Target, an acylphosphatase from a Gemmatimonadota bacterium: MSQGASAPETRRAFRVVGRVQGVGFRWWAFRHARELGLHGTVRNARDGSVELQVAGPPEAVERFRALMAAGPPGANVRGVEDLGAPDRPLPPTFEIVG

Starting antibody Fv, heavy and light variable domains: VH: EVQLVQSGAEVKKPGESLNISCKASGYSYTNVLIAWVRQLPGKGLEWMGIIDIALGLTRYSPSFQGQVTISADKSISTAYLQWRSLKASDSAVYYCARQDEHGDYLDLWGRGTLVTVSS VL: QSVLTQPPSVSGAPGQRVTISCAGSSSDFDSISQVYWYQQLPGTAPKLLIYGNDKRPSGVPDRFSGSKSGTSASLAITGLQAEDEADYYCQSDATNSADLIVFGTGTKVTVL

Predicted complex (target, then binder):
Amino acid sequence: MSQGASAPETRRAFRVVGRVQGVGFRWWAFRHARELGLHGTVRNARDGSVELQVAGPPEAVERFRALMAAGPPGANVRGVEDLGAPDRPLPPTFEIVG
Amino acid sequence: EVQLVQSGAEVKKPGESLNISCKASGYSYTNVLIAWVRQLPGKGLEWMGIIDIALGLTRYSPSFQGQVTISADKSISTAYLQWRSLKASDSAVYYCARQDEHGDYLDLWGRGTLVTVSS
Amino acid sequence: QSVLTQPPSVSGAPGQRVTISCAGSSSDFDSISQVYWYQQLPGTAPKLLIYGNDKRPSGVPDRFSGSKSGTSASLAITGLQAEDEADYYCQSDATNSADLIVFGTGTKVTVL
Repeated sequence: MSQGASAPETRRAFRVVGRVQGVGFRWWAFRHARELGLHGTVRNARDGSVELQVAGPPEAVERFRALMAAGPPGANVRGVEDLGAPDRPLPPTFEIVG
Repeated sequence: EVQLVQSGAEVKKPGESLNISCKASGYSYTNVLIAWVRQLPGKGLEWMGIIDIALGLTRYSPSFQGQVTISADKSISTAYLQWRSLKASDSAVYYCARQDEHGDYLDLWGRGTLVTVSS
Repeated sequence: QSVLTQPPSVSGAPGQRVTISCAGSSSDFDSISQVYWYQQLPGTAPKLLIYGNDKRPSGVPDRFSGSKSGTSASLAITGLQAEDEADYYCQSDATNSADLIVFGTGTKVTVL
């Protein structure tokens, strides 16, 4: 509601590395993405990272990245890799896909 | 002091609807995450989905998406698991359990609701 | 879809040590994932036995211990007692699934 009809969206993919699986990262990400009005996906990757794709207002995406770098209380985030814009359209909501 | 109280056993016929409940007592008003877990006769545990009672936020296992509805009434701290049309294969024990605030594990379990669906 | 494989059963005499393994279907079940264990006594609901790989909640005897090494996790029961006869399930975060939780296939412990 706060953003205009023509406001640009930023699309970004991130890979979060560290002790980030088994610590509730996906649910954490889902809650924050919903609060920030973002859409996209989150999944646990086979290499132990958490991979995210988000779209929304640029300021919200920047805040989301900062939250992911901090992580939930049980996590130990070593880094957040910016993978650039996703290749494919993102879902209209934020979804946990893996 | 903190406990999850589930509704009683149910005996139903195929095609009937069902709503079973899980009331959380002794809880803080915030961060109550309730999961539903199915156990088929003689089988293991299956996570069905989760609800944040306060926010009404749900996520379903893909295996159960569209098969059941998870909902809540926050005014009475109660989560629900609902079927529109039961099948004999739905006969199982259904547990509710508190999922920790980060969604990692189940630290408190209800006693289970036995659902028997027979033709 | 993630699957955590456990042996269907293990057995031991009173006082012995038994070990229950828990392994993912792929080698990406690595040291960053945390593993949890549940005990289900006959006719009762499961209860949390081990969290965070190796930690015991209050009230769980120290003869129950958990560990995780590389691609597998283990629950050990030392000093096996008759009341330990139960089903035991491991659990982890799901990989390549929208499930938040995946349970192991379950292991029945029999006390001889």

The site comprised a target helix bearing R26, W27, F30 and R34, the glycine-rich loop before it, and neighbors including N44, R46 and I96. Heavy CDR-H2 lay against the helix, CDR-H3 and light CDR-L1 reached the loop, and CDR-L3 stretched between target R26, R46 and I96. Numbering runs sequentially along each chain, without an antibody scheme.

Nothing was measured at the bench: all structures and changes in binding were computed. Each mutant was compared with the parent, the best design up to that point.

## Mutant 1

With light S97G + A98G + L100I, the modelled interface deteriorated sharply. In the parent, the light S97 backbone hydrogen-bonded to target R26, and light L100 packed against target W27 and I96. The mutant could not be placed reliably. Adjacent glycines may have loosened CDR-L3, though their effect was inseparable from that of the isoleucine.

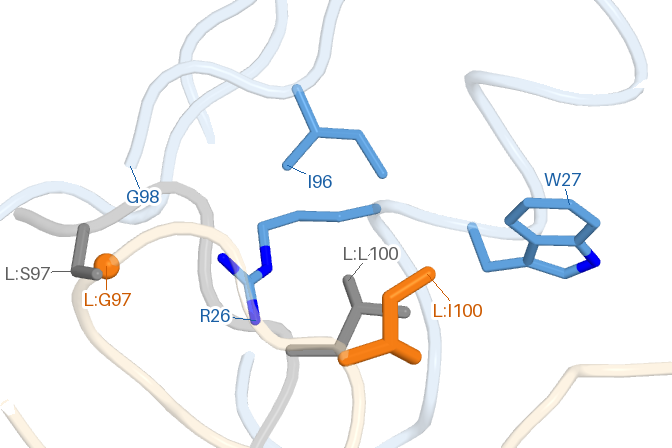
Light L100I and S97G near target R26, W27, I96 and G98, with old side chains gray, new ones orange and target residues blue. The close-ups each come from a single predicted structure, whose polar contacts are dashed; the description keeps to bonds found in a majority of the models.

## Mutant 2

Light V35A raised computed binding greatly and became the parent. Neither valine nor alanine at this CDR-L1 position touched the target consistently, and light D28 lost its packing and salt bridge with target R46. The contacts therefore did not explain the gain. A smaller side chain may have let the loop settle differently.

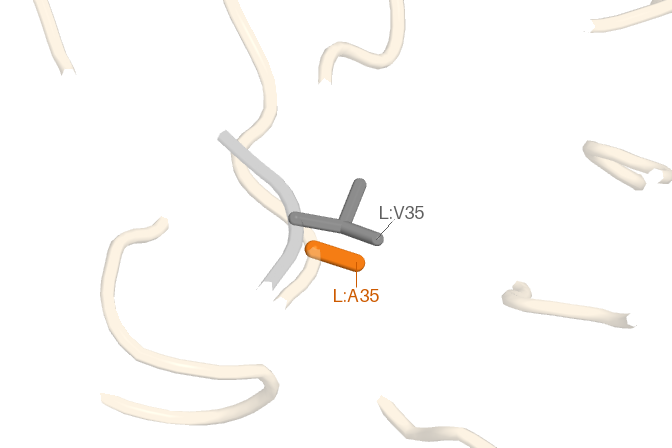
Light V35A, with no target residue near enough to be drawn.

## Mutant 3

Heavy G103P + light D93E + light A94G was expected to be a much weaker binder. The proline packed on target W27, while heavy L57 lost that ring. Light E93 kept the hold on target G22 and formed a salt bridge with R26, but neither it nor light G94 retained a hydrogen bond to target N44. Light T95 also left N44, suggesting that the new contacts did not make up for releasing this residue.

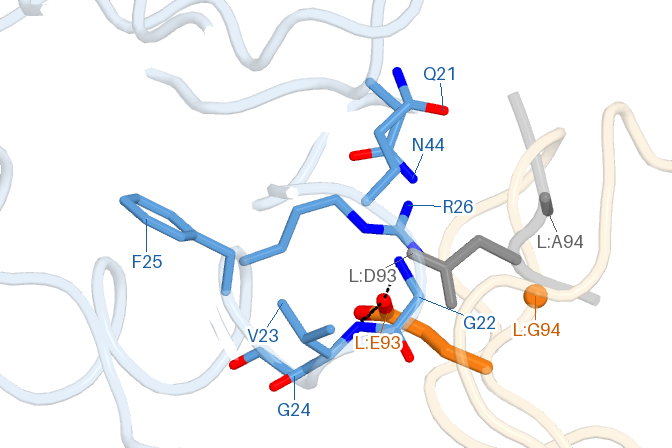
Light D93E and A94G beside target G22, R26 and N44.

## Mutant 4

Computed binding fell steeply for light F29M + D30H + D93N, and no dependable pose emerged. Light F29 had only grazed target R46, but light D30 had formed a salt bridge with it, and light D93 had hydrogen-bonded to target N44 and the G22 backbone. Removing both negative charges beside an arginine-rich surface was a plausible cause.

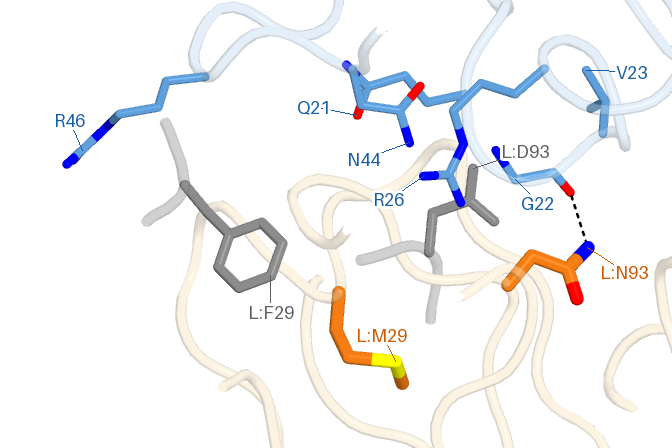
Light D93N and F29M with target G22, R26, N44 and R46.

## Mutant 5

Heavy L57T + light T95I + light L100T made the modelled interface far worse, leaving the binding mode uncertain. In the parent, heavy L57 lay across target W27, F30, R31 and R34, light L100 packed on target R26, W27 and I96, and light T95 rested on target N44. Shorter, more polar threonines probably covered the aromatic patch less well than the leucines.

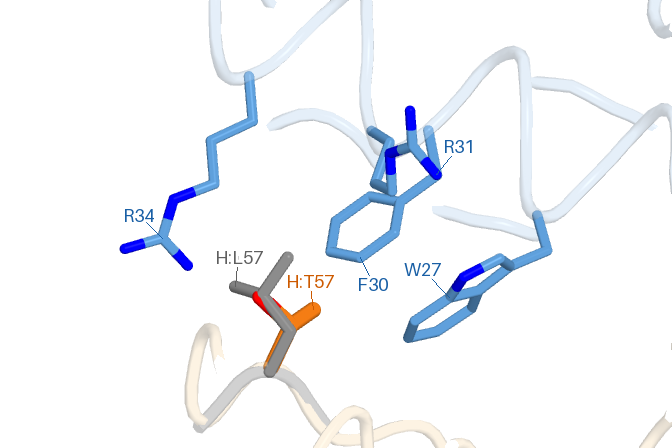
Heavy L57T, laid onto the parent's pose, with target W27, F30, R31 and R34.

## Mutant 6

For light S27Q + A98T + D99N, computed binding went down by a wide margin. Light T98 gained packing on target V97, but light N99 lacked the backbone hydrogen bond to target R26, and light Q27 made no lasting contact. Light A94 lost its bond to target N44, light L100 left target I96, and heavy R59 left target F30. The pattern suggested a displaced CDR-L3.

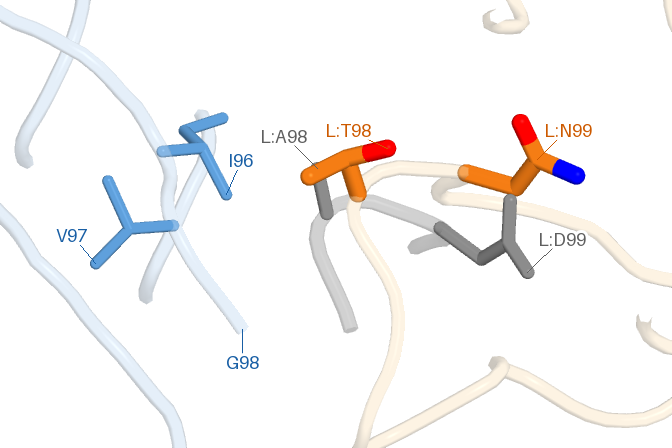
Light A98T and D99N next to target I96, V97 and G98.

## Mutant 7

Light N96L alone gave a design expected to bind much more weakly. The asparagine had skimmed target R43, N44 and G98, whereas the leucine packed on N44, A45 and R46. Meanwhile light Y36 and D93 both lost their hydrogen bonds to the target G22 backbone. The hydrophobic side chain seemed to win local packing by drawing the light chain away from the glycine-rich loop.

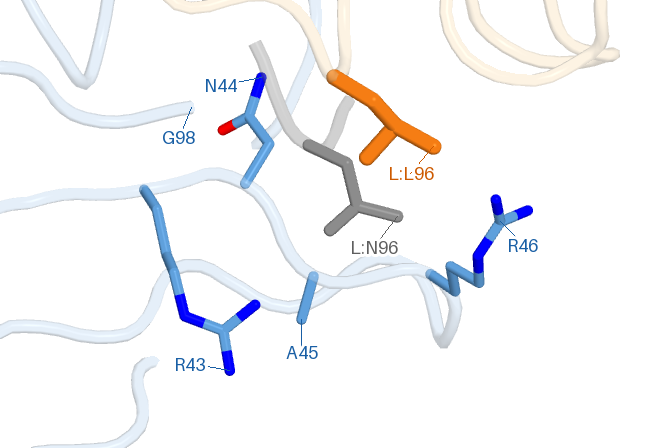
Light N96L among target R43, N44, A45, R46 and G98.

## Mutant 8

The modelled interface deteriorated badly with heavy R59H + light A98V + light L100M. Heavy R59 had packed on target W27, F30 and I96 and hydrogen-bonded to the F94 backbone; the shorter histidine reached only I96. Light M100 kept only target W27, and light V98 picked up target V97. Despite small gains at target Q21 and N44, hydrogen bonds to G22 and G24 disappeared, so the damage extended beyond the mutated positions.

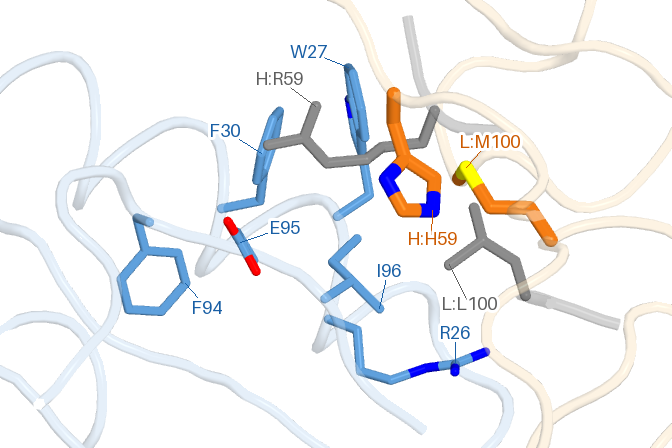
Heavy R59H and light L100M against target R26, W27, F30, F94 and I96.

## Mutant 9

Heavy L57E + light D30K + light D93T sent computed binding far down, with no trustworthy pose. Glutamate might have been thought to suit target R31 and R34, but the leucine it replaced also covered W27 and F30. Lysine put a positive charge where light D30 had paired with target R46, and threonine removed the light D93 carboxylate from target G22 and N44. Any of these could have contributed.

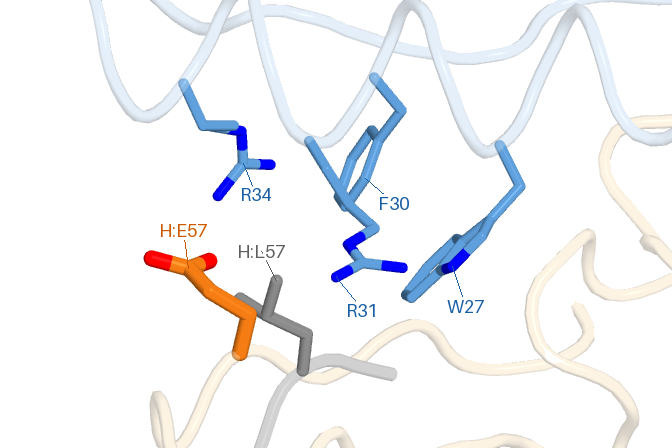
Heavy L57E facing target W27, F30, R31 and R34.

## Mutant 10

Heavy L57Q was predicted to be a far weaker binder. This single mutation, replacing the leucine that spanned target W27, F30, R31 and R34, was enough to leave the complex without a reliable pose. In line with the threonine and glutamate mutants, it implied that this spot needed a nonpolar side chain to cover the rings and the arginine stems.

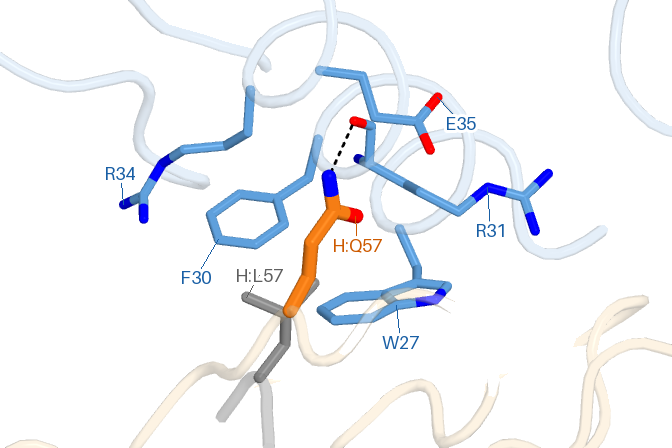
Heavy L57Q alongside target W27, F30, R31, R34 and E35.

## Mutant 11

After heavy D52E + heavy E101D + light D28Y, the modelled interface worsened severely and could not be positioned with confidence. All the original residues had been marginal: heavy D52 near target W27 and R31, heavy E101 near target V23 and G24, and light D28 near target R46. Such faint contacts neither explained the drop nor identified the mutation responsible.

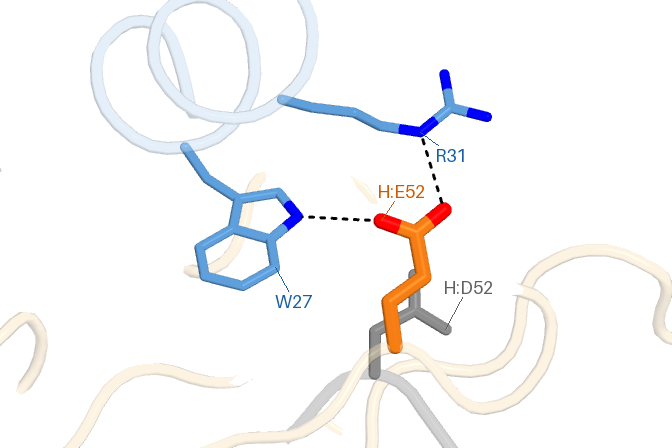
Heavy D52E near target W27 and R31.

## Mutant 12

Light S26T + S33K + L100P lowered computed binding substantially. The light S26 backbone bond to target R46 and the light S33 bond to the target Q21 backbone both went. Proline, which has no backbone NH and little reach, kept neither the hydrogen bond nor the packing of light L100 around target R26, W27 and I96. New contacts, including a salt bridge from light D93 to target R26, evidently did not compensate.

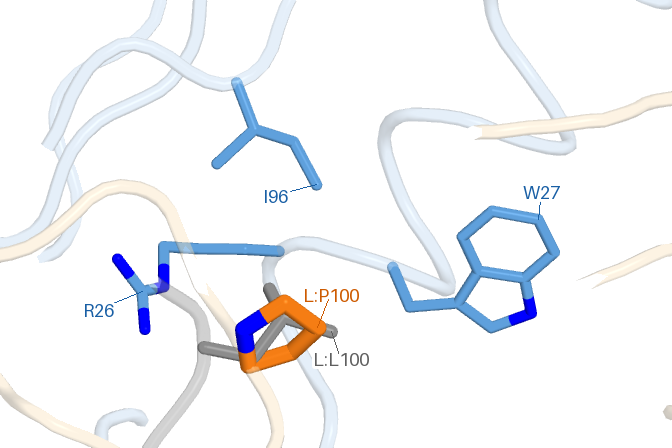
Light L100P with target R26, W27 and I96.

## Mutant 13

A much weaker binder was expected from light S31H + S33G + L100F. Light F100 preserved the leucine's packing but not its backbone bond to target R26. Light H31 gained packing on target R46, while light G33 gave up target Q21. Heavy D104 formed a salt bridge with target R26, yet light Y36 let go of target G22, and light A94 and T95 of target N44. Filling the hydrophobic patch was apparently insufficient.

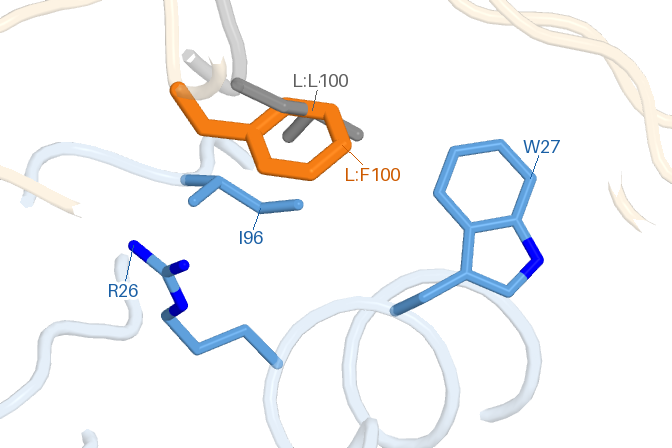
Light L100F with target R26, W27 and I96, the parent laid onto the mutant's pose.

## Mutant 14

With light A98F, computed binding dropped heavily. The alanine had just brushed target I96, V97 and G98. Phenylalanine packed on V97, but light A94 and T95 lost their contacts with target N44. Threonine and valine here had also reached V97 in poorer mutants, and this single mutation suggested that extra bulk pushed CDR-L3 out of place.

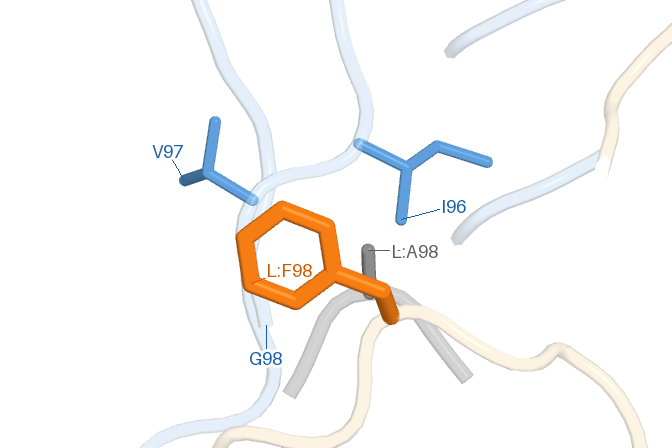
Light A98F beside target I96, V97 and G98.

## Mutant 15

Heavy I50V + heavy D104H + light S27W caused a large deterioration of the modelled interface. Heavy V50 still touched target W27. Heavy H104 packed along target G22, V23 and G24 and hydrogen-bonded to the loop backbone, while the new light-chain tryptophan covered target N44, A45 and R46. However, light Y36 and D93 lost their bonds to target G22, and light D93 its bond to N44. The larger rings may have crowded these polar contacts out.

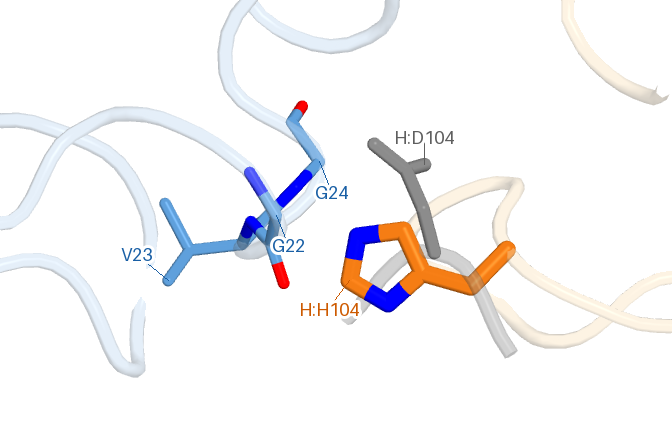
Heavy D104H against target G22, V23 and G24.

## Mutant 16

Heavy D52E + light A94P + light T95V improved the modelled interface and became the parent. The longer heavy E52 hydrogen-bonded to target W27, packed on it and formed a salt bridge with R31. Light V95 extended its packing from target N44 to A45 and R46. Light P94 kept the backbone bond to N44 but not to R26, and may have stiffened the loop. Light N96 gained a bond to target R43, while light D93 lost its bond to N44.

No mutation could be credited alone, although the result suggested that heavy D52E by itself had not caused the drop in mutant 11.

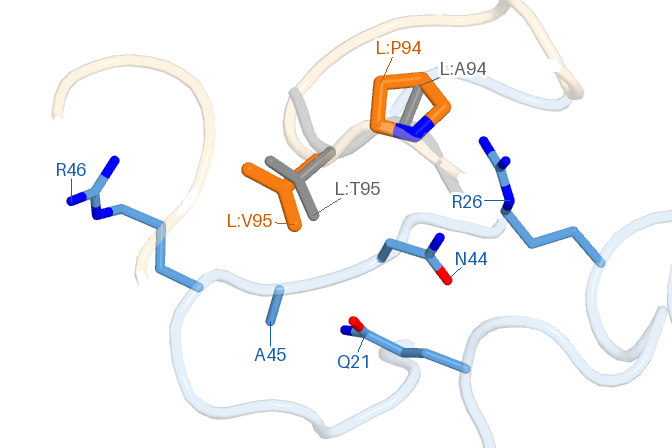
Light T95V and A94P near target R26, N44, A45 and R46.

## Mutant 17

Computed binding went up with heavy D104S + light Y36F + light D99E, making this the new parent. Heavy D104 had by then only grazed the glycine-rich loop; serine packed on target G22 and hydrogen-bonded to the G22 and G24 backbone. Light F36 traded the tyrosine's hydrogen bond for packing on G22, and light E99 kept the backbone bond to target R26. Light Q34 gained a bond to target Q21, and light D93 regained N44 and formed a salt bridge with R26. Together, the smaller side chains may have allowed a closer fit to the loop.

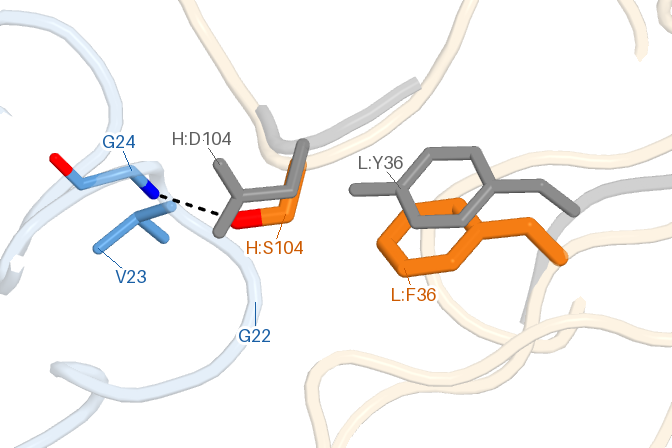
Heavy D104S and light Y36F around target G22, V23 and G24.

## Mutant 18

Heavy D100E + light V95T + light N96S left computed binding essentially unchanged, and the parent was kept. Heavy position 100 stayed clear of the target. Light T95 packed only on target N44, and light S96 lost the backbone pairing with N44. Those lost contacts thus appeared dispensable, unless the heavy mutation offset them. Unlike the earlier leucine, a small polar residue seemed tolerated at light 96.

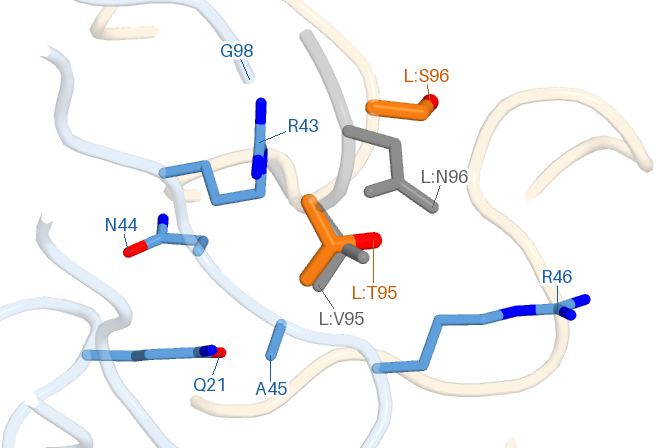
Light V95T and N96S with target R43, N44, A45, R46 and G98.

## Final design

Mutant 17 was the best design, carrying heavy D52E + D104S and light V35A + Y36F + A94P + T95V + D99E. It was expected to be a far stronger binder than the starting Fv, and its interface was modelled with confidence.

Final sequences: VH: EVQLVQSGAEVKKPGESLNISCKASGYSYTNVLIAWVRQLPGKGLEWMGIIEIALGLTRYSPSFQGQVTISADKSISTAYLQWRSLKASDSAVYYCARQDEHGSYLDLWGRGTLVTVSS VL: QSVLTQPPSVSGAPGQRVTISCAGSSSDFDSISQAFWYQQLPGTAPKLLIYGNDKRPSGVPDRFSGSKSGTSASLAITGLQAEDEADYYCQSDPVNSAELIVFGTGTKVTVL

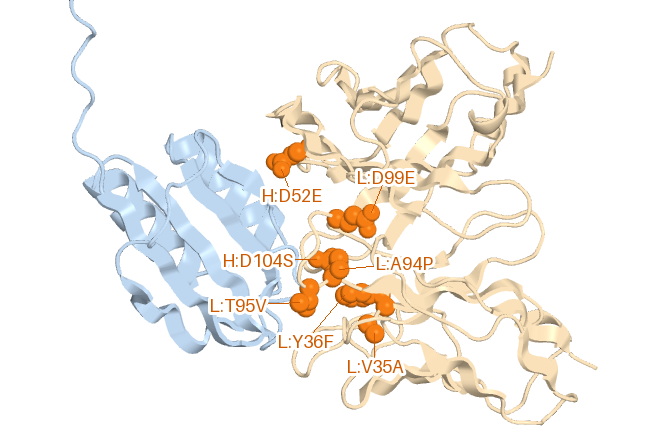
The final complex, with the target pale blue, the binder pale orange and side chains that differ from the start as orange spheres.

## What the predictions favored

On the helix, the predictions favored nonpolar cover for target W27 and F30. Leucine at heavy 57 was the clearest requirement, supported by heavy L33, I50 and R59 and by light L100, whose replacements all came in much poorer combination mutants. The best design placed its acids beside the arginines: heavy E52 at target R31, light D30 at R46 and light D93 at R26.

At target G22 to G24, the favored arrangement was a close fit from small, polar heavy S104, aromatic light F36 and light D93. CDR-L3 did best with its backbone bonded to target R26 and N44, with proline at light 94, valine or threonine at 95, asparagine or serine at 96, and alanine at 98. Alanine was also favored at light 35, away from the target.

The predictions argued against polar residues at heavy 57, a large hydrophobe at light 96 or 98 and, less directly, replacing light D30 or D93. Added packing repeatedly failed to raise computed binding when it came at the cost of the hold on target G22 or N44.